Engineer: The target is isopentenyl-diphosphate Delta-isomerase from unclassified Rhodobacterales.

Target sequence: MTILIPAYDNGQLQPIEKMLVHKKGLKHLAISIFIIADGKILLQRRAFSKYHTPGLWTNTCCTHPYWNENTNTSALRRLEEELGMKNINLTKRNTVEYRSEVPPDLIEHEVVDIFVGKCKSNHPIEINPNEVLEIKWLSLRQIKEDIKQYPETYTAWIKIYMKLHAADIFKDTDFL

Starting minibinder: QNIKDKKKKRKIIIKIAEIILYEAEYLYRRTGNEEIRKFIRELRDFVRYLLARLRRAAGIFDDDDSP

Predicted complex (target, then binder):
């Protein structure tokens, strides 16, 4: 029923209940993934059934590591759970800390390991409709343009990544 | 009995609203109509309200993943 995630309390990581972490705005560990194929980044639209940020577009996958799980393992696990994607090598690019309010009453304060992976454009994808409503492939430029035109359709964290961290996340060679 | 009927009605309303929300985003993007964007926000909030009521009645707390 309840998921425990690594969050800081008194300066020390502890397993803390996920909803409490977000209601109190505790700093906690997280993971974000960008999958690239044929010069484009895979985006997902979060399912409407999700309590946190339903129906919005975001990076390929995001999650919290379990207490006893390193972030690479968490990233691979969730990529399969949400999108059915297997056999992708993930490279950790950077770690980002951000804080953002999430209406109506949640706070994200995360230290996020960001991973990039490459695959072929025909790599099998099997969306999990409990997590993901739909997907699309957009170039980095198209994502930035779409966020500029329809910012309310994107999650707070993908907007932060694209505005402040894109040069640290993506190499030009990722899109070749 | 009355509780079961309300739960069933809420599930049906949520399913219908999700279909509307799915199509409404594409209509908003095609037209640029800000009244559609306002409607999407309001309907999404209503769906979240109904989902919260169903989860509370079932004893399920929100445990969705997010960054």
């Amino acid at each position: 029923m309840t998921i425990l995630i690594p969050a800081y309390d008194n300066g020390q990581l502890q397993p803390i209940e996920k909803m409490l972490v977000h209601k109190k705005g505790l700093k906690h560990l997280a993971i974000s993934i960008f999958i690239i194929a044929d010069g484009k980044i895979l985006l997902q639209r979060r399912a409407f059934s999700k309590y946190h940020t339903p129906g919005l577009w975001t990076n390929t996958c995001c999650t919290h590591p379990y207490w006893n799980e390193n972030t690479n393992t968490s990233a691979l696990r969730r990529l399969e759970e949400e999108l059915g994607m297997k056999n992708i090598n993930l490279t950790k690019r950077n770690t980002v800390e951000y804080r953002s309010e999430v209406p109506p009453d949640l706070i994200e304060h995360e230290v996020v390991d960001i991973f990039v992976g490459k695959c072929k454009s025909n790599h099998p994808i099997e969306i999990n409709p409990n997590e993901v409503l739909e997907i699309k492939w957009l170039s980095l430029r198209q994502i930035k343009e779409d966020i500029k035109q329809y910012p309310e359709t994107y999650t707070a964290w993908i907007k932060i990544y694209m505005k402040l961290h894109a040069a640290d996340i993506f190499k030009d060679t990722d899109f070749l | 009995q009355n509780i079961k009927d309300k739960k069933k009605k809420r599930k049906i309303i949520i399913k219908i609203a999700e279909i509307i929300l799915y199509e409404a985003e594409y209509l908003y993007r095609r037209t640029g109509n800000e009244e559609i964007r306002k409607f999407i926000r309001e309907l999404r909030d209503f769906v979240r309200y109904l989902l919260a009521r169903l989860r509370r009645a079932a004893g399920i707390f929100d445990d969705d993943d997010s960054p």

All structures and binding outcomes here are predictions from modeled interfaces, not measurements.

What do Glu25Asp and Tyr28Arg in the binder's first helix do, together with Asp65Ile in its tail?

Analyst: They are predicted to impair binding, so the starting design stays. Glu25 forms a salt bridge with target Arg45, Tyr28 rests on target Tyr150, and Asp65 pairs with target Lys18 and Arg78. Shortening one acid and removing a ring and another acid could disturb all of this, but the variant has no reliable placement.

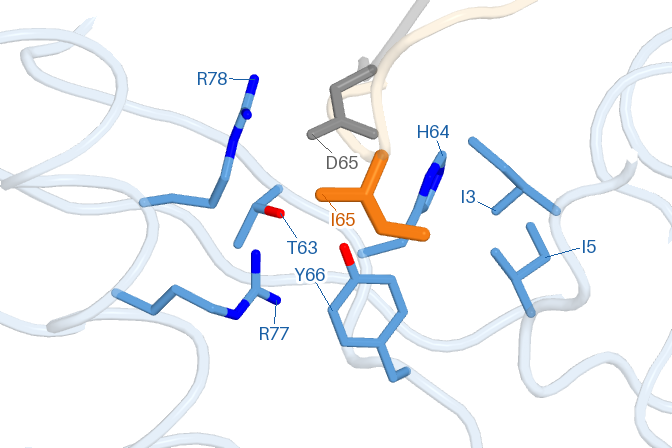
Asp65Ile near target Thr63, His64 and Arg78, with the old side chain gray, the new one orange and target residues blue. These views use one predicted model apiece and draw its polar contacts as dashes; some don't hold up in repeat predictions, and the text doesn't count them.

Engineer: What about Asp62Leu, Ser66Thr and Pro67Arg in the tail?

Analyst: Predicted binding is impaired. Originally, Asp62 touches target Tyr51, Ser66 hydrogen-bonds to target Glu108, and Pro67 nestles against target Cys62 and Trp157. Arginine may be too long for proline's niche, though the uncertain pose leaves that a guess.

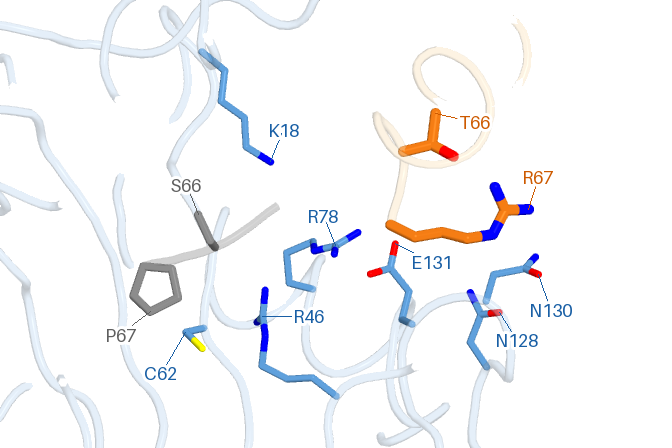
Pro67Arg and Ser66Thr laid onto the earlier pose, near target Arg46, Cys62 and Arg78.

Engineer: And Tyr22Leu alone, in the first helix?

Analyst: This substitution is predicted to impair binding. Tyr22 lies against target Leu133 and Glu134, and leucine may be unable to replace its broad ring. No dependable pose emerges to show the new contacts.

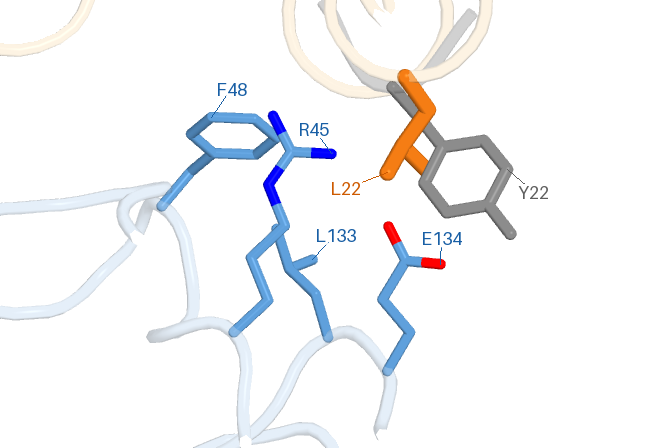
Tyr22Leu near target Phe48, Leu133 and Glu134.

Engineer: How does Arg41Ala in the second helix fare with Asp62Asn?

Analyst: The pair is predicted to improve binding and becomes the best design so far. Position 41 has no consistent target contact before or after, while position 62 leaves target Tyr51 and only grazes target Glu17 and Met19. These contacts don't explain the gain.

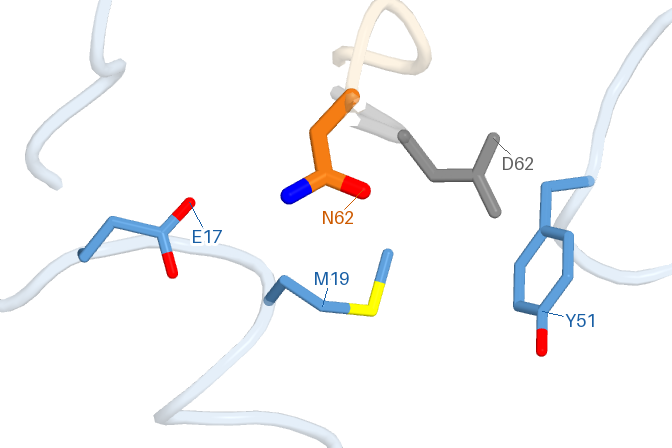
Asp62Asn near target Glu17, Met19 and Tyr51.

Engineer: What if that design takes Arg44Met and Asp45Arg in the second helix, plus Asp64Ser in the tail?

Analyst: Binding is predicted to improve, and all three carry forward. The pose shifts, and binder position 45, previously without a stable contact, now forms a salt bridge with target Glu152. Position 44 leaves target Pro54 to brush Glu152. Ser64 gives up aspartate's salt bridges to target Lys18 and Lys50 but hydrogen-bonds to target Glu131. Replacing acids near target glutamates plausibly helps, though no substitution is isolated.

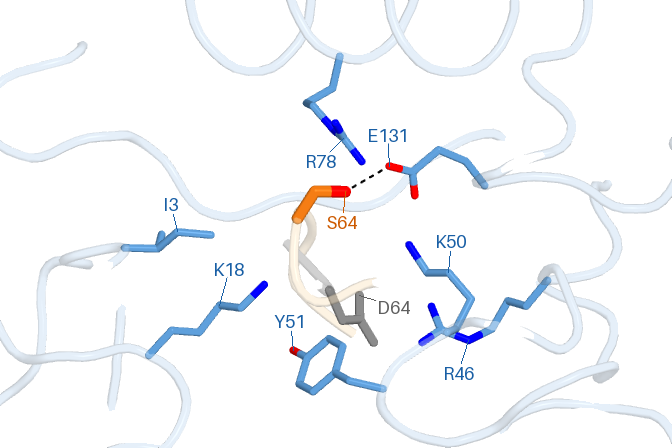
Asp64Ser near target Lys18, Lys50 and Glu131.

Engineer: What happens with Ser66Gly and Pro67Ala at the tail's tip?

Analyst: Predicted binding is essentially unchanged, so neither is kept. Ser66 only skims the target, and Gly66 makes a backbone hydrogen bond to target Tyr51, while binder Asn62 loses its own. Ala67 retains proline's backbone bond to target Arg46 and its contact with target Cys62. The tip seems to tolerate small residues because its backbone does much of the work.

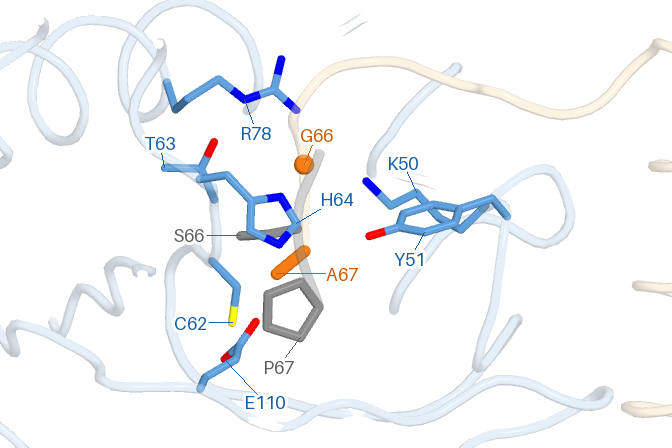
Pro67Ala and Ser66Gly near target Tyr51, Cys62 and Thr63.

Engineer: How about Glu25His with Arg48Lys, one in each helix?

Analyst: They are predicted to impair binding severely. His25 still hydrogen-bonds to target Arg45 but lacks glutamate's salt bridge. Arg48 spans target Pro54, Leu56 and Pro103, whereas Lys48 reaches only Pro54. Either the lost charge pairing or the smaller footprint could be responsible.

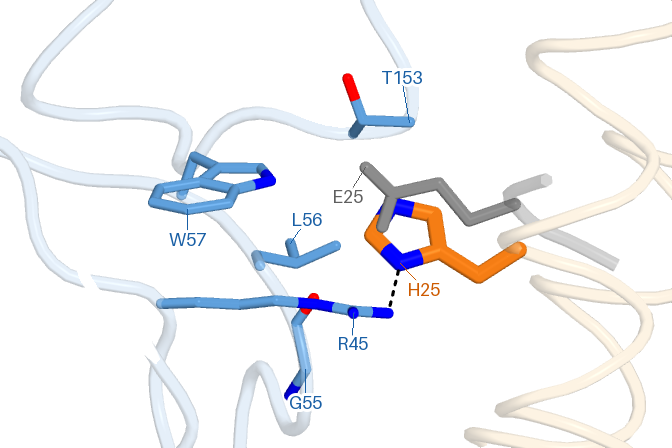
Glu25His near target Arg45, Trp57 and Thr153.

Engineer: And Glu18Gln in the first helix, with Ala41Lys and Arg55Lys in the second?

Analyst: The prediction is impaired binding. The three positions keep their target partners, Phe48, Glu152 and Ser49 respectively, and Lys55 adds hydrogen bonds to the target backbone. However, binder Tyr28 loses its hydrogen bond to Glu152, and binder Arg45 its salt bridge. The longer Lys41 may crowd that site.

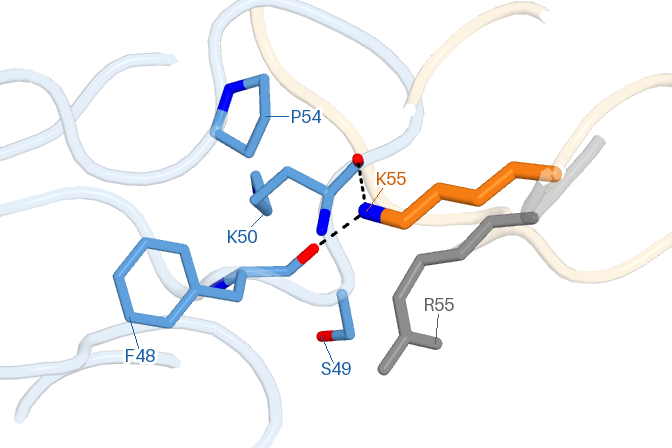
Arg55Lys near target Phe48, Ser49 and Lys50.

Engineer: What do Ala41Gln and Arg48Glu do in the second helix?

Analyst: They are predicted to impair binding sharply. The pose moves, Gln41 lacks alanine's contact with target Glu152, and Glu48 keeps only target Pro54 from arginine's partners. As with lysine, losing arginine's broad, flat end may matter, and a negative charge near Glu152 could add to the cost.

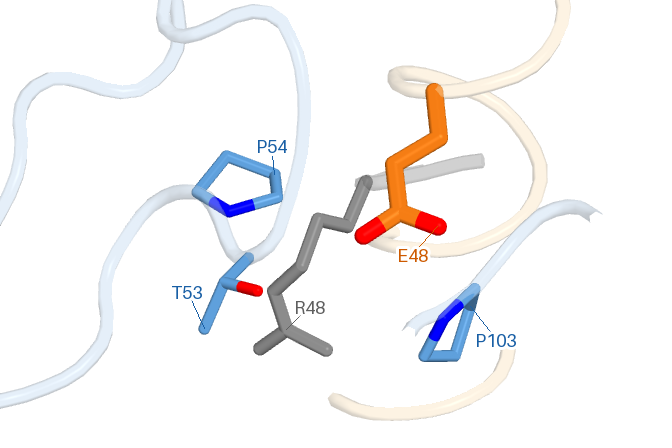
Arg48Glu near target Pro54 and Pro103, with the old binder laid onto the new pose.

Engineer: What about Glu25Lys, Arg55Thr and Asn62Asp?

Analyst: Together they are predicted to impair binding greatly, and no trustworthy pose results. Lys25 would face target Arg45 with a like charge, and Thr55 might fall short of target Ser49. Asn62 by now hydrogen-bonds to target Asn130 and Glu131, where aspartate could be repelled.

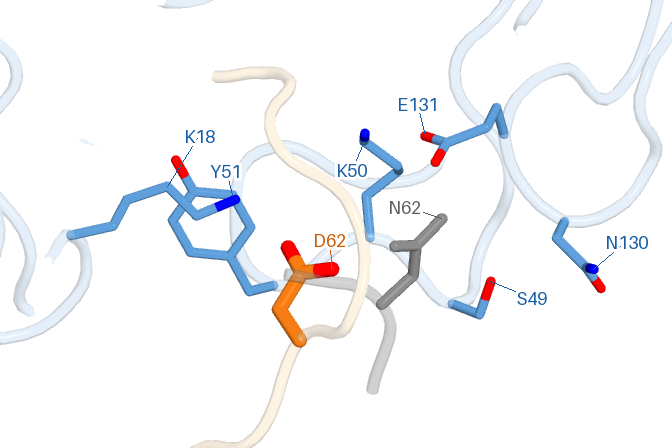
Asn62Asp near target Tyr51, Asn130 and Glu131.

Engineer: And Leu51Pro in the second helix, with Asp63Asn in the tail?

Analyst: Predicted binding is heavily impaired, with the binder's placement unresolved. Leu51 covers target Phe48 and Pro54, and proline probably distorts the helix there. Asp63 holds target Lys18 through a backbone hydrogen bond, which asparagine could in principle keep, so proline is the likelier cause.

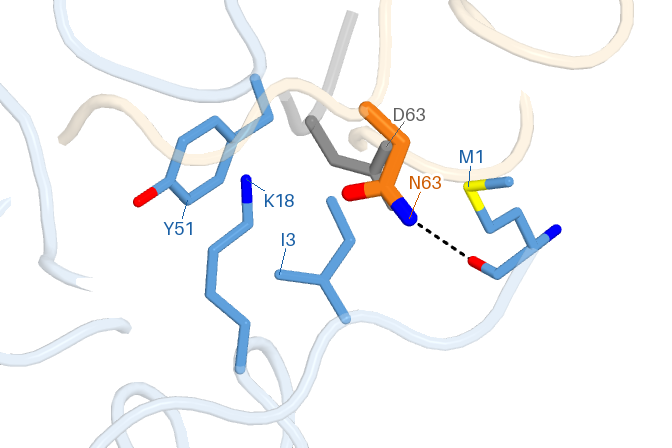
Asp63Asn near target Ile3, Lys18 and Tyr51.

Engineer: How does the first helix's Leu21Tyr do with Asp65Asn?

Analyst: This design is predicted to improve binding and is now the best design so far. Tyr21 keeps leucine's contact with target Phe48, offering ring against ring. Where Asp65 merely rests against target Arg78, Asn65 touches target Ile3 and Tyr66 and hydrogen-bonds to target Thr63 and His64. Its amide can both donate and accept hydrogen bonds, which may suit this site, but the credit could belong to either substitution.

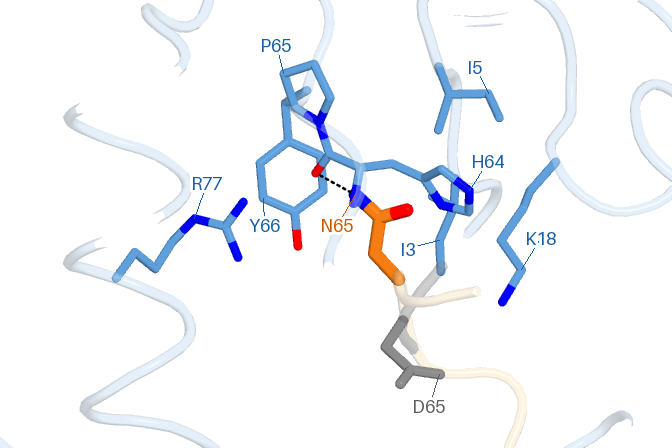
Asp65Asn near target Ile3, His64 and Tyr66.

Engineer: What follows from Glu18Leu, Leu51Trp and Arg55Met?

Analyst: They are predicted to impair binding drastically. All three original residues touch target Phe48, so added hydrophobic surface might seem suitable. Tryptophan may overfill the space, but without a credible pose the cause stays open.

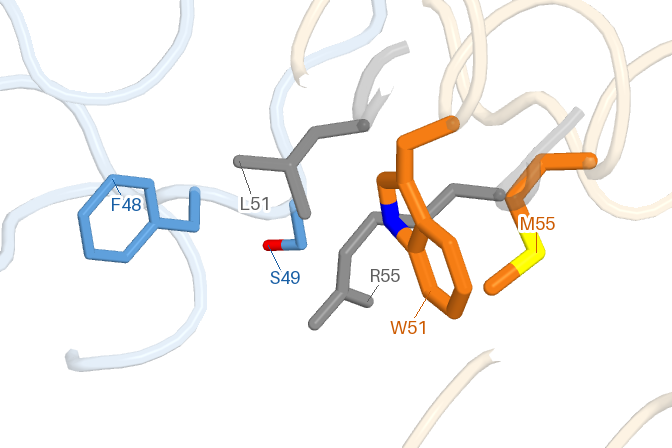
Leu51Trp and Arg55Met laid onto the earlier pose, beside target Phe48 and Ser49.

Engineer: And Arg55Tyr by itself?

Analyst: It is predicted to improve binding and is carried forward. Tyrosine meets the same target residues as arginine, Phe48 and Ser49, so the gain may come from a rigid aromatic ring fitting that surface better. Elsewhere, binder Asn62 gains contact with target Lys50, while binder Pro67 draws away from target Trp157.

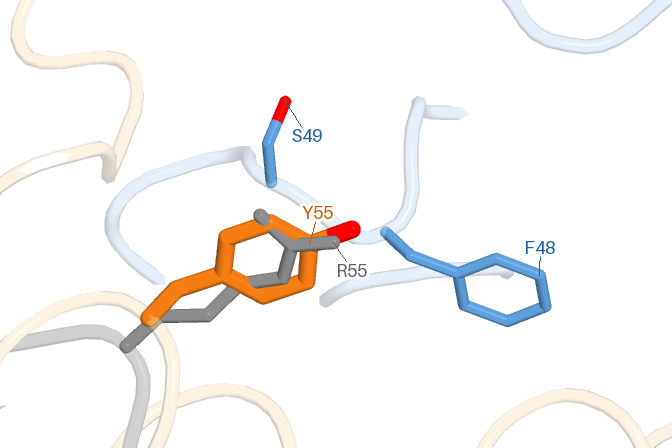
Arg55Tyr beside target Phe48 and Ser49.

Engineer: What about Glu23Ala in the first helix, with Phe61Leu and Asp63Tyr in the tail?

Analyst: Binding is predicted to improve, making this the best design so far. Position 23 has no lasting target contact either way, and Leu61 keeps phenylalanine's contact with target Tyr51. Tyr63 gives up a salt bridge to target Lys18, retains the backbone hydrogen bond, and lays its ring against target Met19 and Tyr51. That added surface is a plausible explanation, though it isn't tested alone.

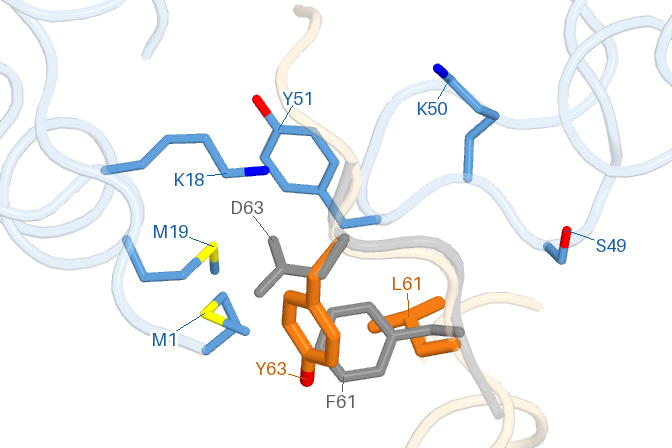
Asp63Tyr and Phe61Leu near target Lys18, Met19 and Tyr51.

Engineer: How do Ala41Pro, Tyr55Gln and Arg56Gly fare in the second helix?

Analyst: The set is predicted to impair binding badly and yields no convincing pose. Ala41 touches target Glu152, Arg56 grazes target Asp105, and Tyr55 covers target Phe48. Proline and glycine both tend to destabilize helices, and glutamine removes the ring, so several causes are possible.

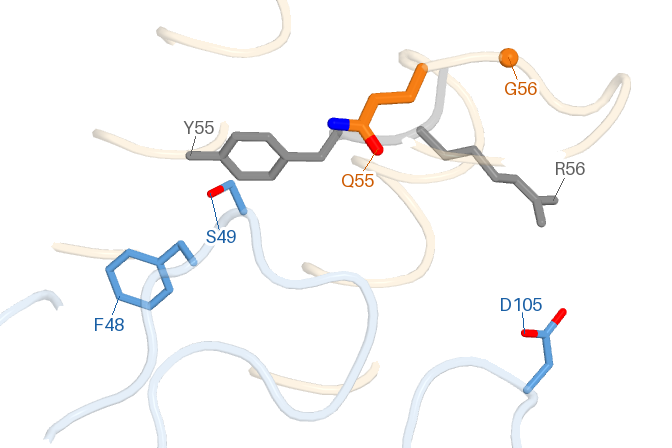
Tyr55Gln and Arg56Gly laid onto the earlier pose, near target Phe48, Ser49 and Asp105.

Engineer: And Ala41Pro with Arg48Ala and Leu51Met?

Analyst: Predicted binding is strongly impaired. Pro41 still meets target Glu152, and Met51 still meets target Phe48. Ala48, however, hardly reaches target Pro54 and loses arginine's contact with target Leu56 and its salt bridge to Glu152. Binder Met44 and Arg45 also pull away from Glu152. Losing Arg48 probably matters, and proline may add strain.

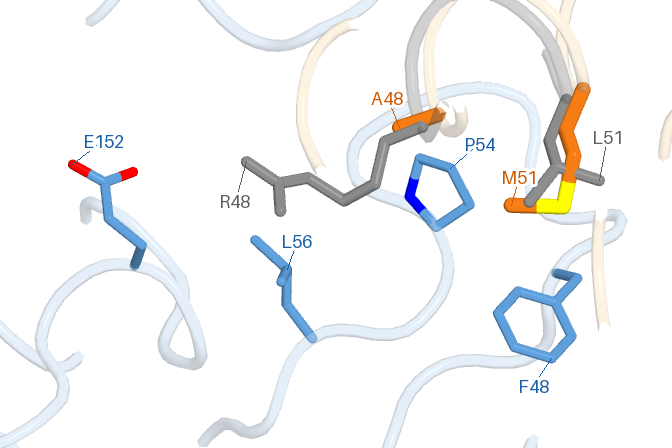
Arg48Ala and Leu51Met near target Phe48, Pro54, Leu56 and Glu152.

Engineer: Which design is best overall?

Analyst: The one that adds Glu23Ala, Phe61Leu and Asp63Tyr to the earlier gains. Its modeled interface is confident, and it is predicted to bind far better than the start.

Final sequence: QNIKDKKKKRKIIIKIAEIIYYAAEYLYRRTGNEEIRKFIAELMRFVRYLLARLYRAAGILNYSNSP

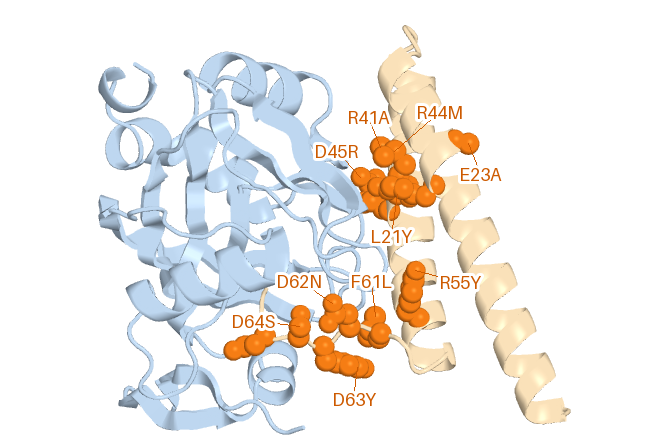
The whole final complex, with the target pale blue, the binder pale orange and side chains that differ from the start as orange spheres.

Engineer: What does this target want from a binder?

Analyst: The predictions favor aromatic and hydrophobic cover around target Phe48, from binder Tyr21, Tyr22, Leu51 and Tyr55. Single substitutions support tyrosine at 22 and 55; most other preferences are inferred from combinations.

They also favor matched charges: binder Glu25 against target Arg45, binder Arg29 against target Asp146, and binder Arg45 and Arg48 around target Glu152. That glutamate is also flanked by the binder's Tyr28 ring and small Ala41.

In the tail, the favored pattern is neutral hydrogen-bonding residues, Asn62, Ser64 and Asn65, with Leu61 and Tyr63 against target Tyr51 and small residues at the tip.

The predictions argue against replacing binder Glu25 or Arg48, putting proline in the second helix, or adding bulk at binder positions 41, 51 and 67, although each of these appears only alongside other substitutions.